Researcher: Which surface of the target does the binder cover?

Modeller: A long, acidic loop and a neighbouring, largely hydrophobic patch on the helices of a head-tail connector protein from Variovorax. All the structures and binding changes here are computed, with no measurement to confirm them.

Researcher: The target sequence is: MIAVVTLEQARLRLRIDTTDGDADLQLMIDSATDIVIRHLKGAPLYEQELDGDGKPVVDGDGNPVYTEEFVPAIVNAILLLIGYLNKDRDNDKDHEWDENSLPRPIRAILNPLRDPALA

The starting binder, a nanobody, is: QVQLQESGGGLVQAGGSLRLSCAASGFIFSIYRMGWYRQAPGKEREFVAWISSSGSTNYADSVKGRFTISRDNAKNTVYLQMNSLKPEDTAVYYCARKELTNGGLSIYWGQGTQVTVSS

The two are predicted to dock like this:
Amino acid sequence: MIAVVTLEQARLRLRIDTTDGDADLQLMIDSATDIVIRHLKGAPLYEQELDGDGKPVVDGDGNPVYTEEFVPAIVNAILLLIGYLNKDRDNDKDHEWDENSLPRPIRAILNPLRDPALA
Amino acid sequence: QVQLQESGGGLVQAGGSLRLSCAASGFIFSIYRMGWYRQAPGKEREFVAWISSSGSTNYADSVKGRFTISRDNAKNTVYLQMNSLKPEDTAVYYCARKELTNGGLSIYWGQGTQVTVSS
Repeated sequence: MIAVVTLEQARLRLRIDTTDGDADLQLMIDSATDIVIRHLKGAPLYEQELDGDGKPVVDGDGNPVYTEEFVPAIVNAILLLIGYLNKDRDNDKDHEWDENSLPRPIRAILNPLRDPALA
Repeated sequence: QVQLQESGGGLVQAGGSLRLSCAASGFIFSIYRMGWYRQAPGKEREFVAWISSSGSTNYADSVKGRFTISRDNAKNTVYLQMNSLKPEDTAVYYCARKELTNGGLSIYWGQGTQVTVSS
């Protein structure tokens, strides 16, 4: 499983002060990460490289060049979904989340990354 | 609520030094690229420096060797150390949070702090 979100980030999101629950938290991270990546359907997970003028870098074919740093919107979406799985954030319902059934706030973050040209 | 609050601007003589700070709140500071831009009267806002979430840096040619960008993720703060200041460095300096995806470039701007370099 690609490690987009760390245990430290997840503990901070959920206001957890200890490592006692790390095994269970890692399962939530893995589940949320898998759901988000599958929802993105192959969209890039990494930020595009910037040049010395702060503009996007492209290669000789005009394709984006990527860093090894994750897109913050994707990190935020995974963290928000972990909150829903833990049932202590903005979640008014108990139900199963998957790549086709995400909470509206998460869809609002992710959908522009998937299909920015389609309305 | 995303906030970027610049400080440390002021009046300084040519050849002098000044350190700008930008205190960030309302978002996960450690995952975002941060930067400094500046705008002199009657000119377009121009790139000065950026720092990646992992600490990689880039500078505009006009400030290389004189300015240093840094970040302290524990304090949610980005800094710009400005040495060997010249009158042409006179501008309003803006802190910026940047995110670049296949969906486009997103920049959140601070309010700015005035730097005036006298001869």

Numbering runs sequentially along each chain, without an antibody scheme. The first trial is T to Q at position 101 in the binder's CDR3, where threonine rests against target V71 and L113. Any binding benefit?

Modeller: None. It's a large predicted liability against the starting design, our baseline. No reliable bound arrangement emerges, perhaps because glutamine is too long for this spot.

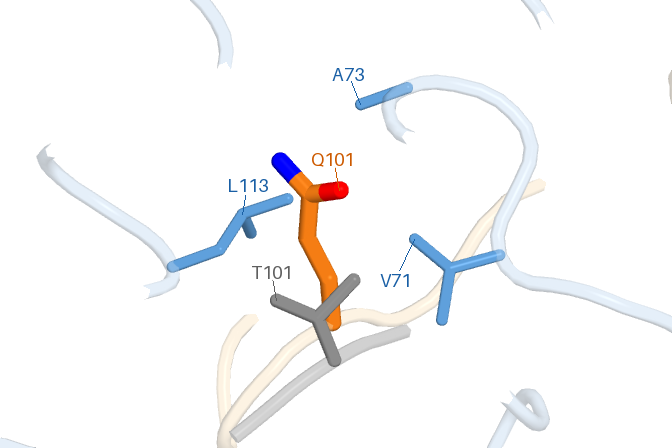
T to Q at position 101, with the old side chain gray, the new one orange, and target V71, A73 and L113 blue. The close-ups each come from a single predicted structure, whose polar contacts are dashed; a bond that most other predictions lack is treated as absent in the text.

Researcher: Tell me whether T to L at position 101, beside those same residues, gains or loses affinity.

Modeller: It loses a great deal of predicted affinity and has no convincing placement. Leucine is hydrophobic, so both results suggest that threonine's compact shape or its hydroxyl matters.

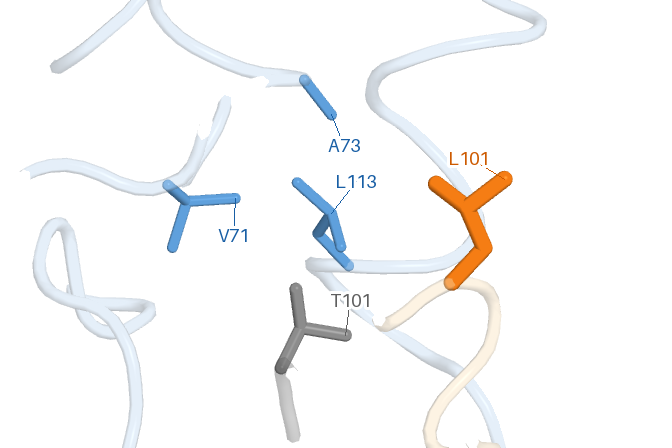
T to L at position 101, overlaid on the baseline pose, with target V71, A73 and L113.

Researcher: Binder E99 in CDR3 lies against target P72 and hydrogen-bonds to the A73 backbone. How would you characterise the impact of E to D at position 99 on the bound state?

Modeller: The modelled bound state is strongly destabilised, and its geometry is uncertain. Aspartate keeps the charge but is one carbon shorter, so it may not reach that backbone.

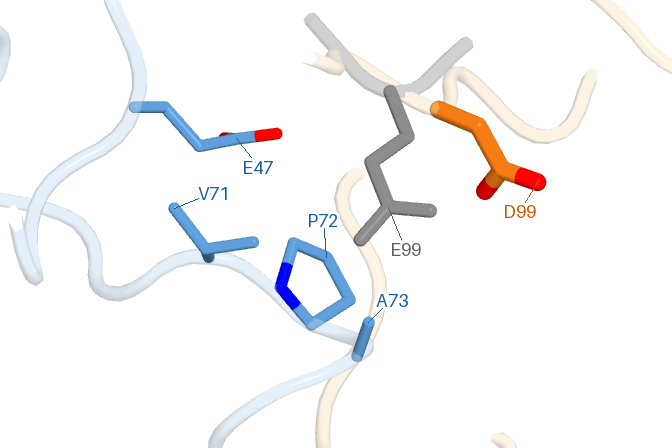
E to D at position 99, with target E47, V71, P72 and A73.

Researcher: In CDR2, S52 hydrogen-bonds to target E69. Any benefit from S to N at position 52?

Modeller: None. Predicted binding is far worse, with no dependable pose. Asparagine can also donate hydrogen bonds, but its bulk may crowd the serine cluster around target E69.

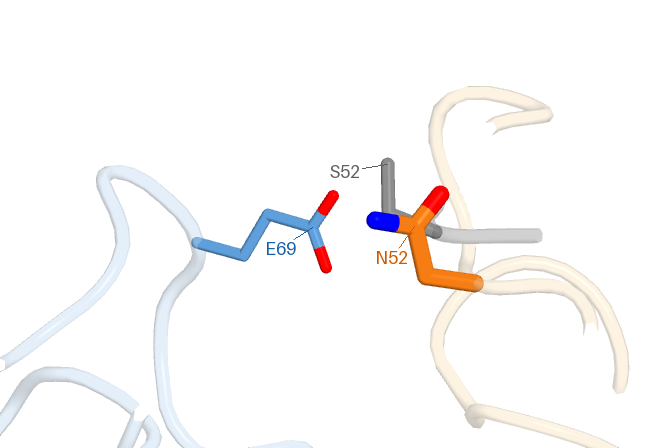
S to N at position 52, with target E69.

Researcher: K98 in CDR3 hydrogen-bonds to the backbone of target G54. Does K to I at position 98 gain or lose affinity?

Modeller: It gains predicted affinity and becomes the baseline. Isoleucine only grazes target E47 and L50. The G54 bond goes, and binder R33 loses its packing and salt bridge with target E47, so the contacts don't explain the gain.

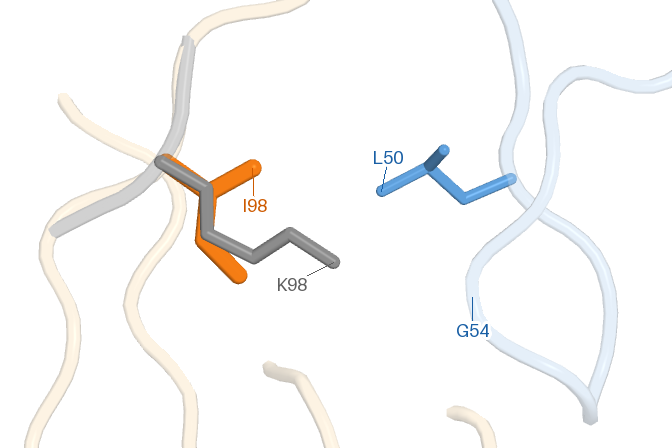
K to I at position 98, with target L50 and G54.

Researcher: How does E to Y at position 99, replacing the glutamate on target P72 and A73, affect the bound state?

Modeller: It is greatly destabilised in the prediction, leaving no trustworthy contacts. A bulky, neutral ring probably cannot reproduce the carboxylate's bond to the backbone.

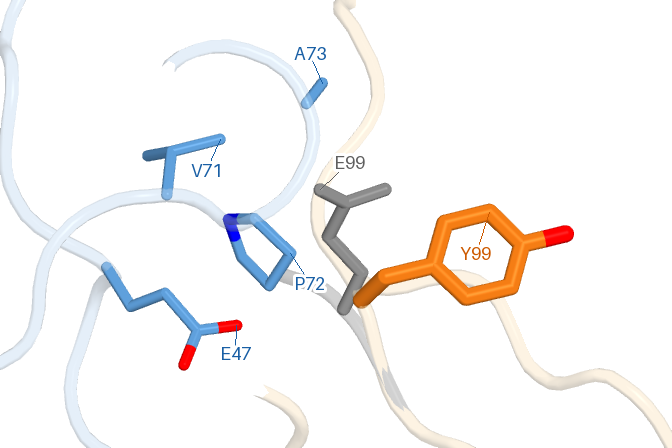
E to Y at position 99, overlaid on the baseline pose, with target E47, V71, P72 and A73.

Researcher: L100 in CDR3 touches target Q48, L50 and P56, while its backbone hydrogen-bonds to E47 and Q48. Any benefit from L to K at position 100?

Modeller: None, it's a major predicted liability. Lysine still meets Q48 and L50, but loses P56 and both hydrogen bonds, and binder F47 leaves target D53. The long, charged side chain may pull the two backbones out of alignment.

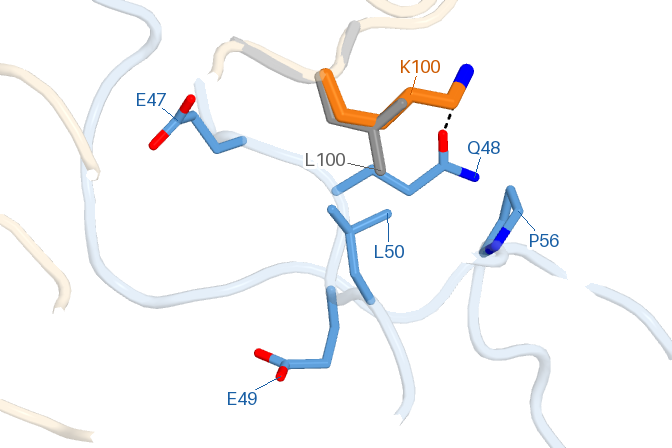
L to K at position 100, with target E47, Q48, E49, L50 and P56.

Researcher: I31 in CDR1 sits against target P72 and V75. Tell me whether I to S at position 31 gains or loses affinity.

Modeller: Computed affinity falls sharply, and the binder has no clear placement. Serine is probably too small and polar to cover that hydrophobic patch.

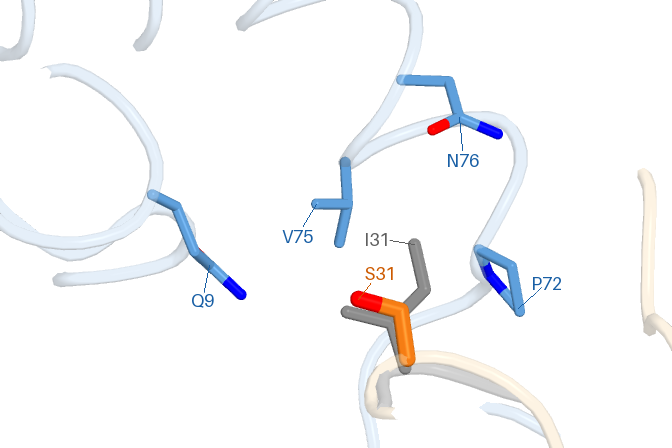
I to S at position 31, overlaid on the baseline pose, with target Q9, P72, V75 and N76.

Researcher: R33 in CDR1 now rests on target L50. What does R to H at position 33 do to the bound state?

Modeller: It strongly destabilises the modelled complex, and no reliable pose remains. Arginine's reach, or its charge near the acidic loop, may matter even without a salt bridge.

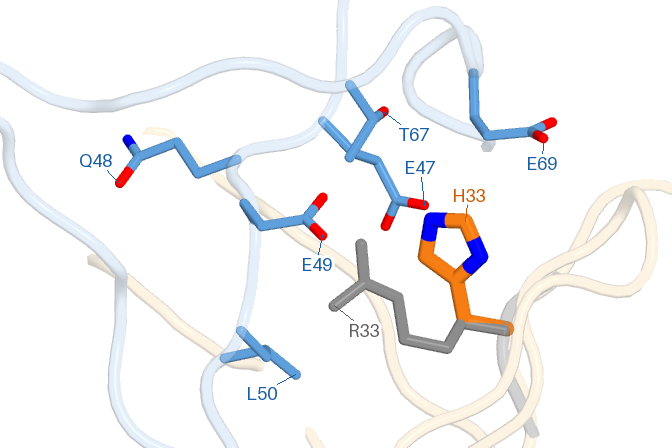
R to H at position 33, overlaid on the baseline pose, with target residues including E47, L50 and E69.

Researcher: Any binding benefit from E to L at position 99, where glutamate meets target P72 and A73?

Modeller: None. It's a large predicted liability, with no credible arrangement. Leucine could pack against proline, but its side chain cannot accept a hydrogen bond, which may be the cost.

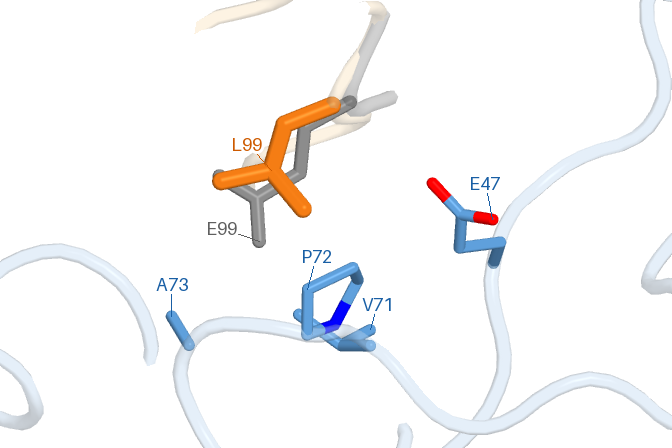
E to L at position 99, overlaid on the baseline pose, with target E47, V71, P72 and A73.

Researcher: E to D at position 99 comes up again, now alongside binder I98, with glutamate making the same contacts. Is affinity gained or lost?

Modeller: Much of the predicted affinity is lost, and the pose is again unresolved. The mutation next door apparently doesn't compensate for the shorter reach.

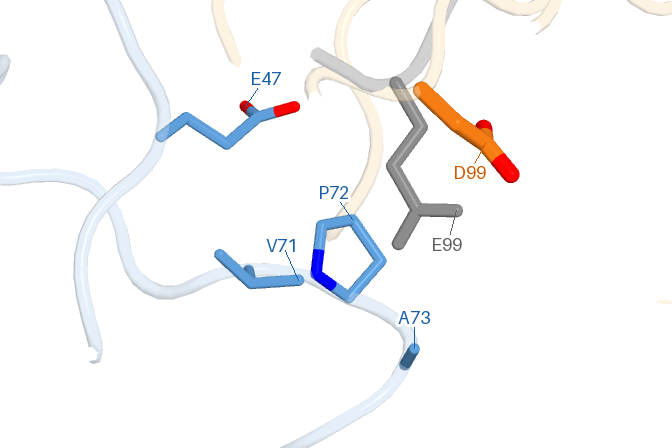
E to D at position 99, overlaid on the baseline pose, with target E47, V71, P72 and A73.

Researcher: How would you characterise I to R at position 31, replacing the isoleucine on target P72 and V75?

Modeller: The computed bound state is severely destabilised, with no contacts to rely on. A long, charged side chain probably suits this nonpolar surface poorly.

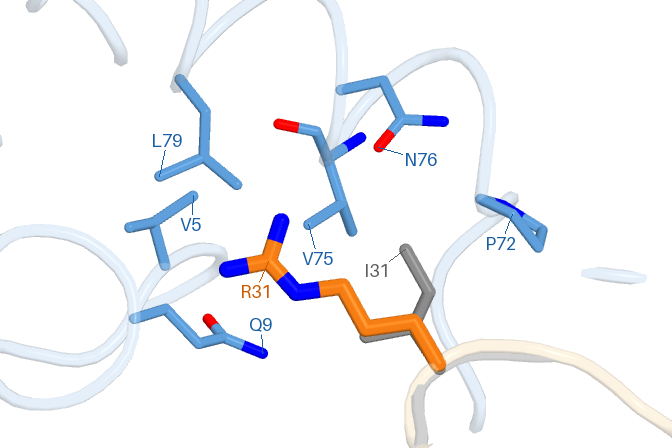
I to R at position 31, overlaid on the baseline pose, with target residues including P72, V75 and L79.

Researcher: Y32 in CDR1 leans on target P72 and hydrogen-bonds to N76. Any benefit from Y to H at position 32?

Modeller: None. Expected binding is much weaker. Histidine keeps the P72 contact but loses the N76 bond, presumably for lack of reach. Binder L100 also loses its backbone bond to target E47, so the effect may spread.

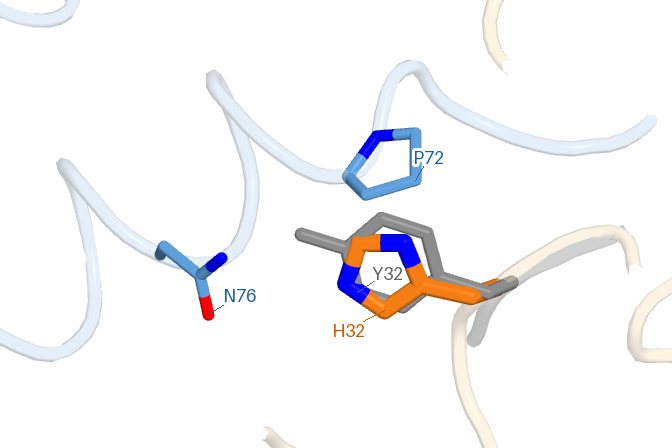
Y to H at position 32, with target P72 and N76.

Researcher: Take L to S at position 100. Leucine touches target Q48, L50 and P56, with backbone bonds to E47 and Q48. Does the variant gain or lose affinity?

Modeller: It gains predicted affinity, and S100 joins I98 in the baseline. Serine gives up P56 but keeps the other contacts and adds a hydrogen bond to the Q48 backbone. Binder E99 also picks up target V71. The hydroxyl probably reinforces the pairing of the two loops.

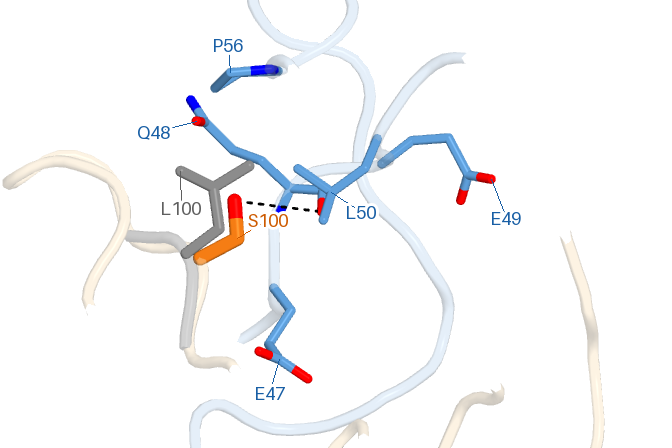
L to S at position 100, with target E47, Q48, E49, L50 and P56.

Researcher: S53 in CDR2 hydrogen-bonds to target E69. What is the impact of S to A at position 53 on the bound state?

Modeller: Its predicted stability is about unaltered, so the baseline keeps serine. Alanine only brushes E69. The lost bond seems dispensable, perhaps because binder S54 also holds that glutamate.

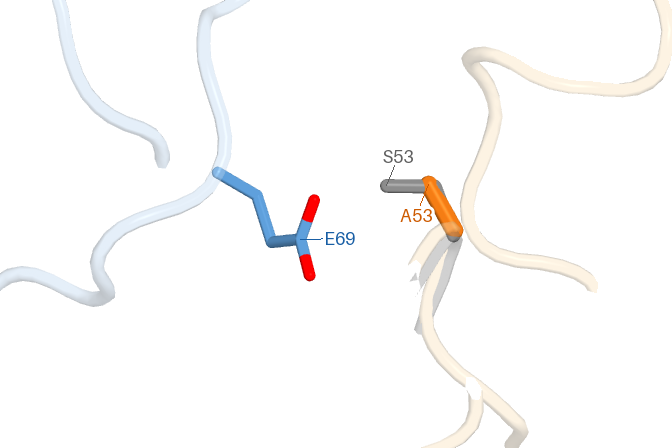
S to A at position 53, with target E69.

Researcher: Any benefit from I to K at position 31, where isoleucine covers target P72 and V75?

Modeller: None. It's a heavy predicted liability, without a well-defined pose. As with serine and arginine, the likely problem is losing a compact hydrophobic contact.

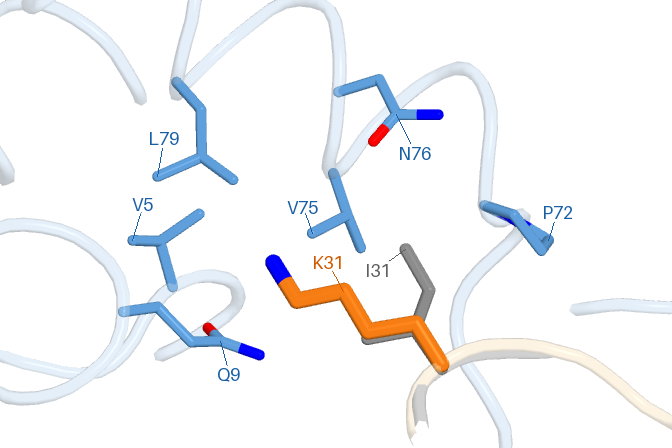
I to K at position 31, overlaid on the baseline pose, with target residues including P72, V75 and L79.

Researcher: Binder S100 hydrogen-bonds to target E47 and Q48 and touches Q48 and L50. Tell me whether S to P at position 100 gains or loses affinity.

Modeller: It loses predicted affinity. Proline lies against all three residues and keeps the backbone pairing with Q48. It has no backbone NH to bond to E47 and no hydroxyl for Q48, which probably explains the loss. Binder R33 regains its salt bridge to target E47 but leaves L50.

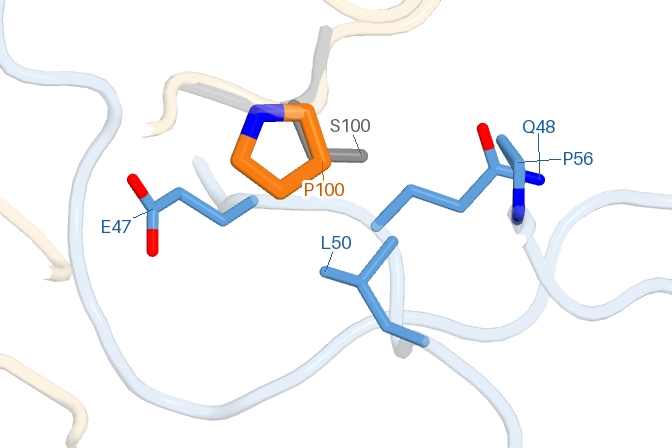
S to P at position 100, with target E47, Q48, L50 and P56.

Researcher: Binder E99 now touches target V71 and P72 and bonds to the A73 backbone. How does E to W at position 99 affect the bound state?

Modeller: The modelled complex is greatly destabilised, with no settled placement. Tryptophan is probably too bulky, and like the other replacements here it lacks a carboxylate at glutamate's reach.

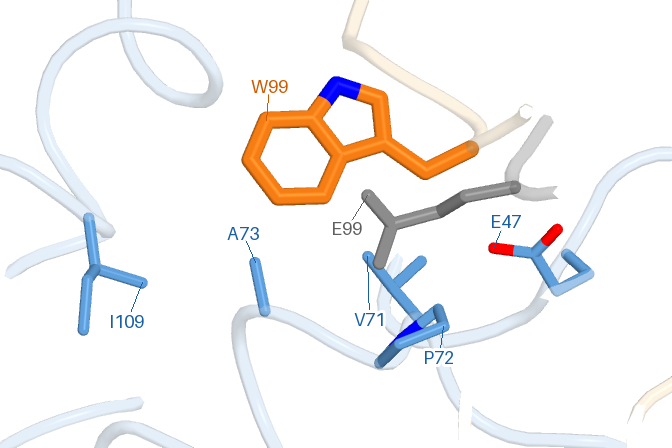
E to W at position 99, with target E47, V71, P72, A73 and I109.

Researcher: Which design ranks highest overall?

Modeller: The one carrying K to I at position 98 and L to S at position 100. Its predicted binding is far better than the start's, with moderate confidence in the interface. Its sequence is: QVQLQESGGGLVQAGGSLRLSCAASGFIFSIYRMGWYRQAPGKEREFVAWISSSGSTNYADSVKGRFTISRDNAKNTVYLQMNSLKPEDTAVYYCARIESTNGGLSIYWGQGTQVTVSS

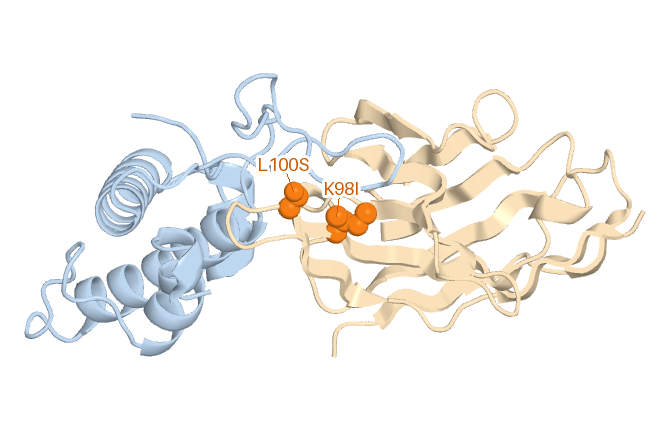
The whole final complex, with the target pale blue, the binder pale orange, and side chains that differ from the start as orange spheres.

Researcher: What does this target want from a binder?

Modeller: On the helical patch, the predictions favor hydrophobic I31 against target P72 and V75, Y32 reaching target N76, and compact T101 against target V71 and L113. They also favor glutamate at binder position 99, bonding to the target's A73 backbone. Shorter, aliphatic and aromatic replacements all fare badly there.

Along the acidic loop, they favor serine at binder position 100, offering both a backbone NH and a small hydroxyl. Isoleucine is preferred to lysine at 98, for reasons the contacts leave open. Binder R33, W50 and L105 gather around target L50, and binder F47 covers target G52 to G54, though of those four only R33 is varied. Near target E69, binder position 52 prefers serine to asparagine, even though its bond is absent from the final model, while 53 tolerates alanine.

In the binder, the predictions argue against polar or charged residues at 31, histidine at 32 or 33, lysine or proline at 100, and longer side chains at 101.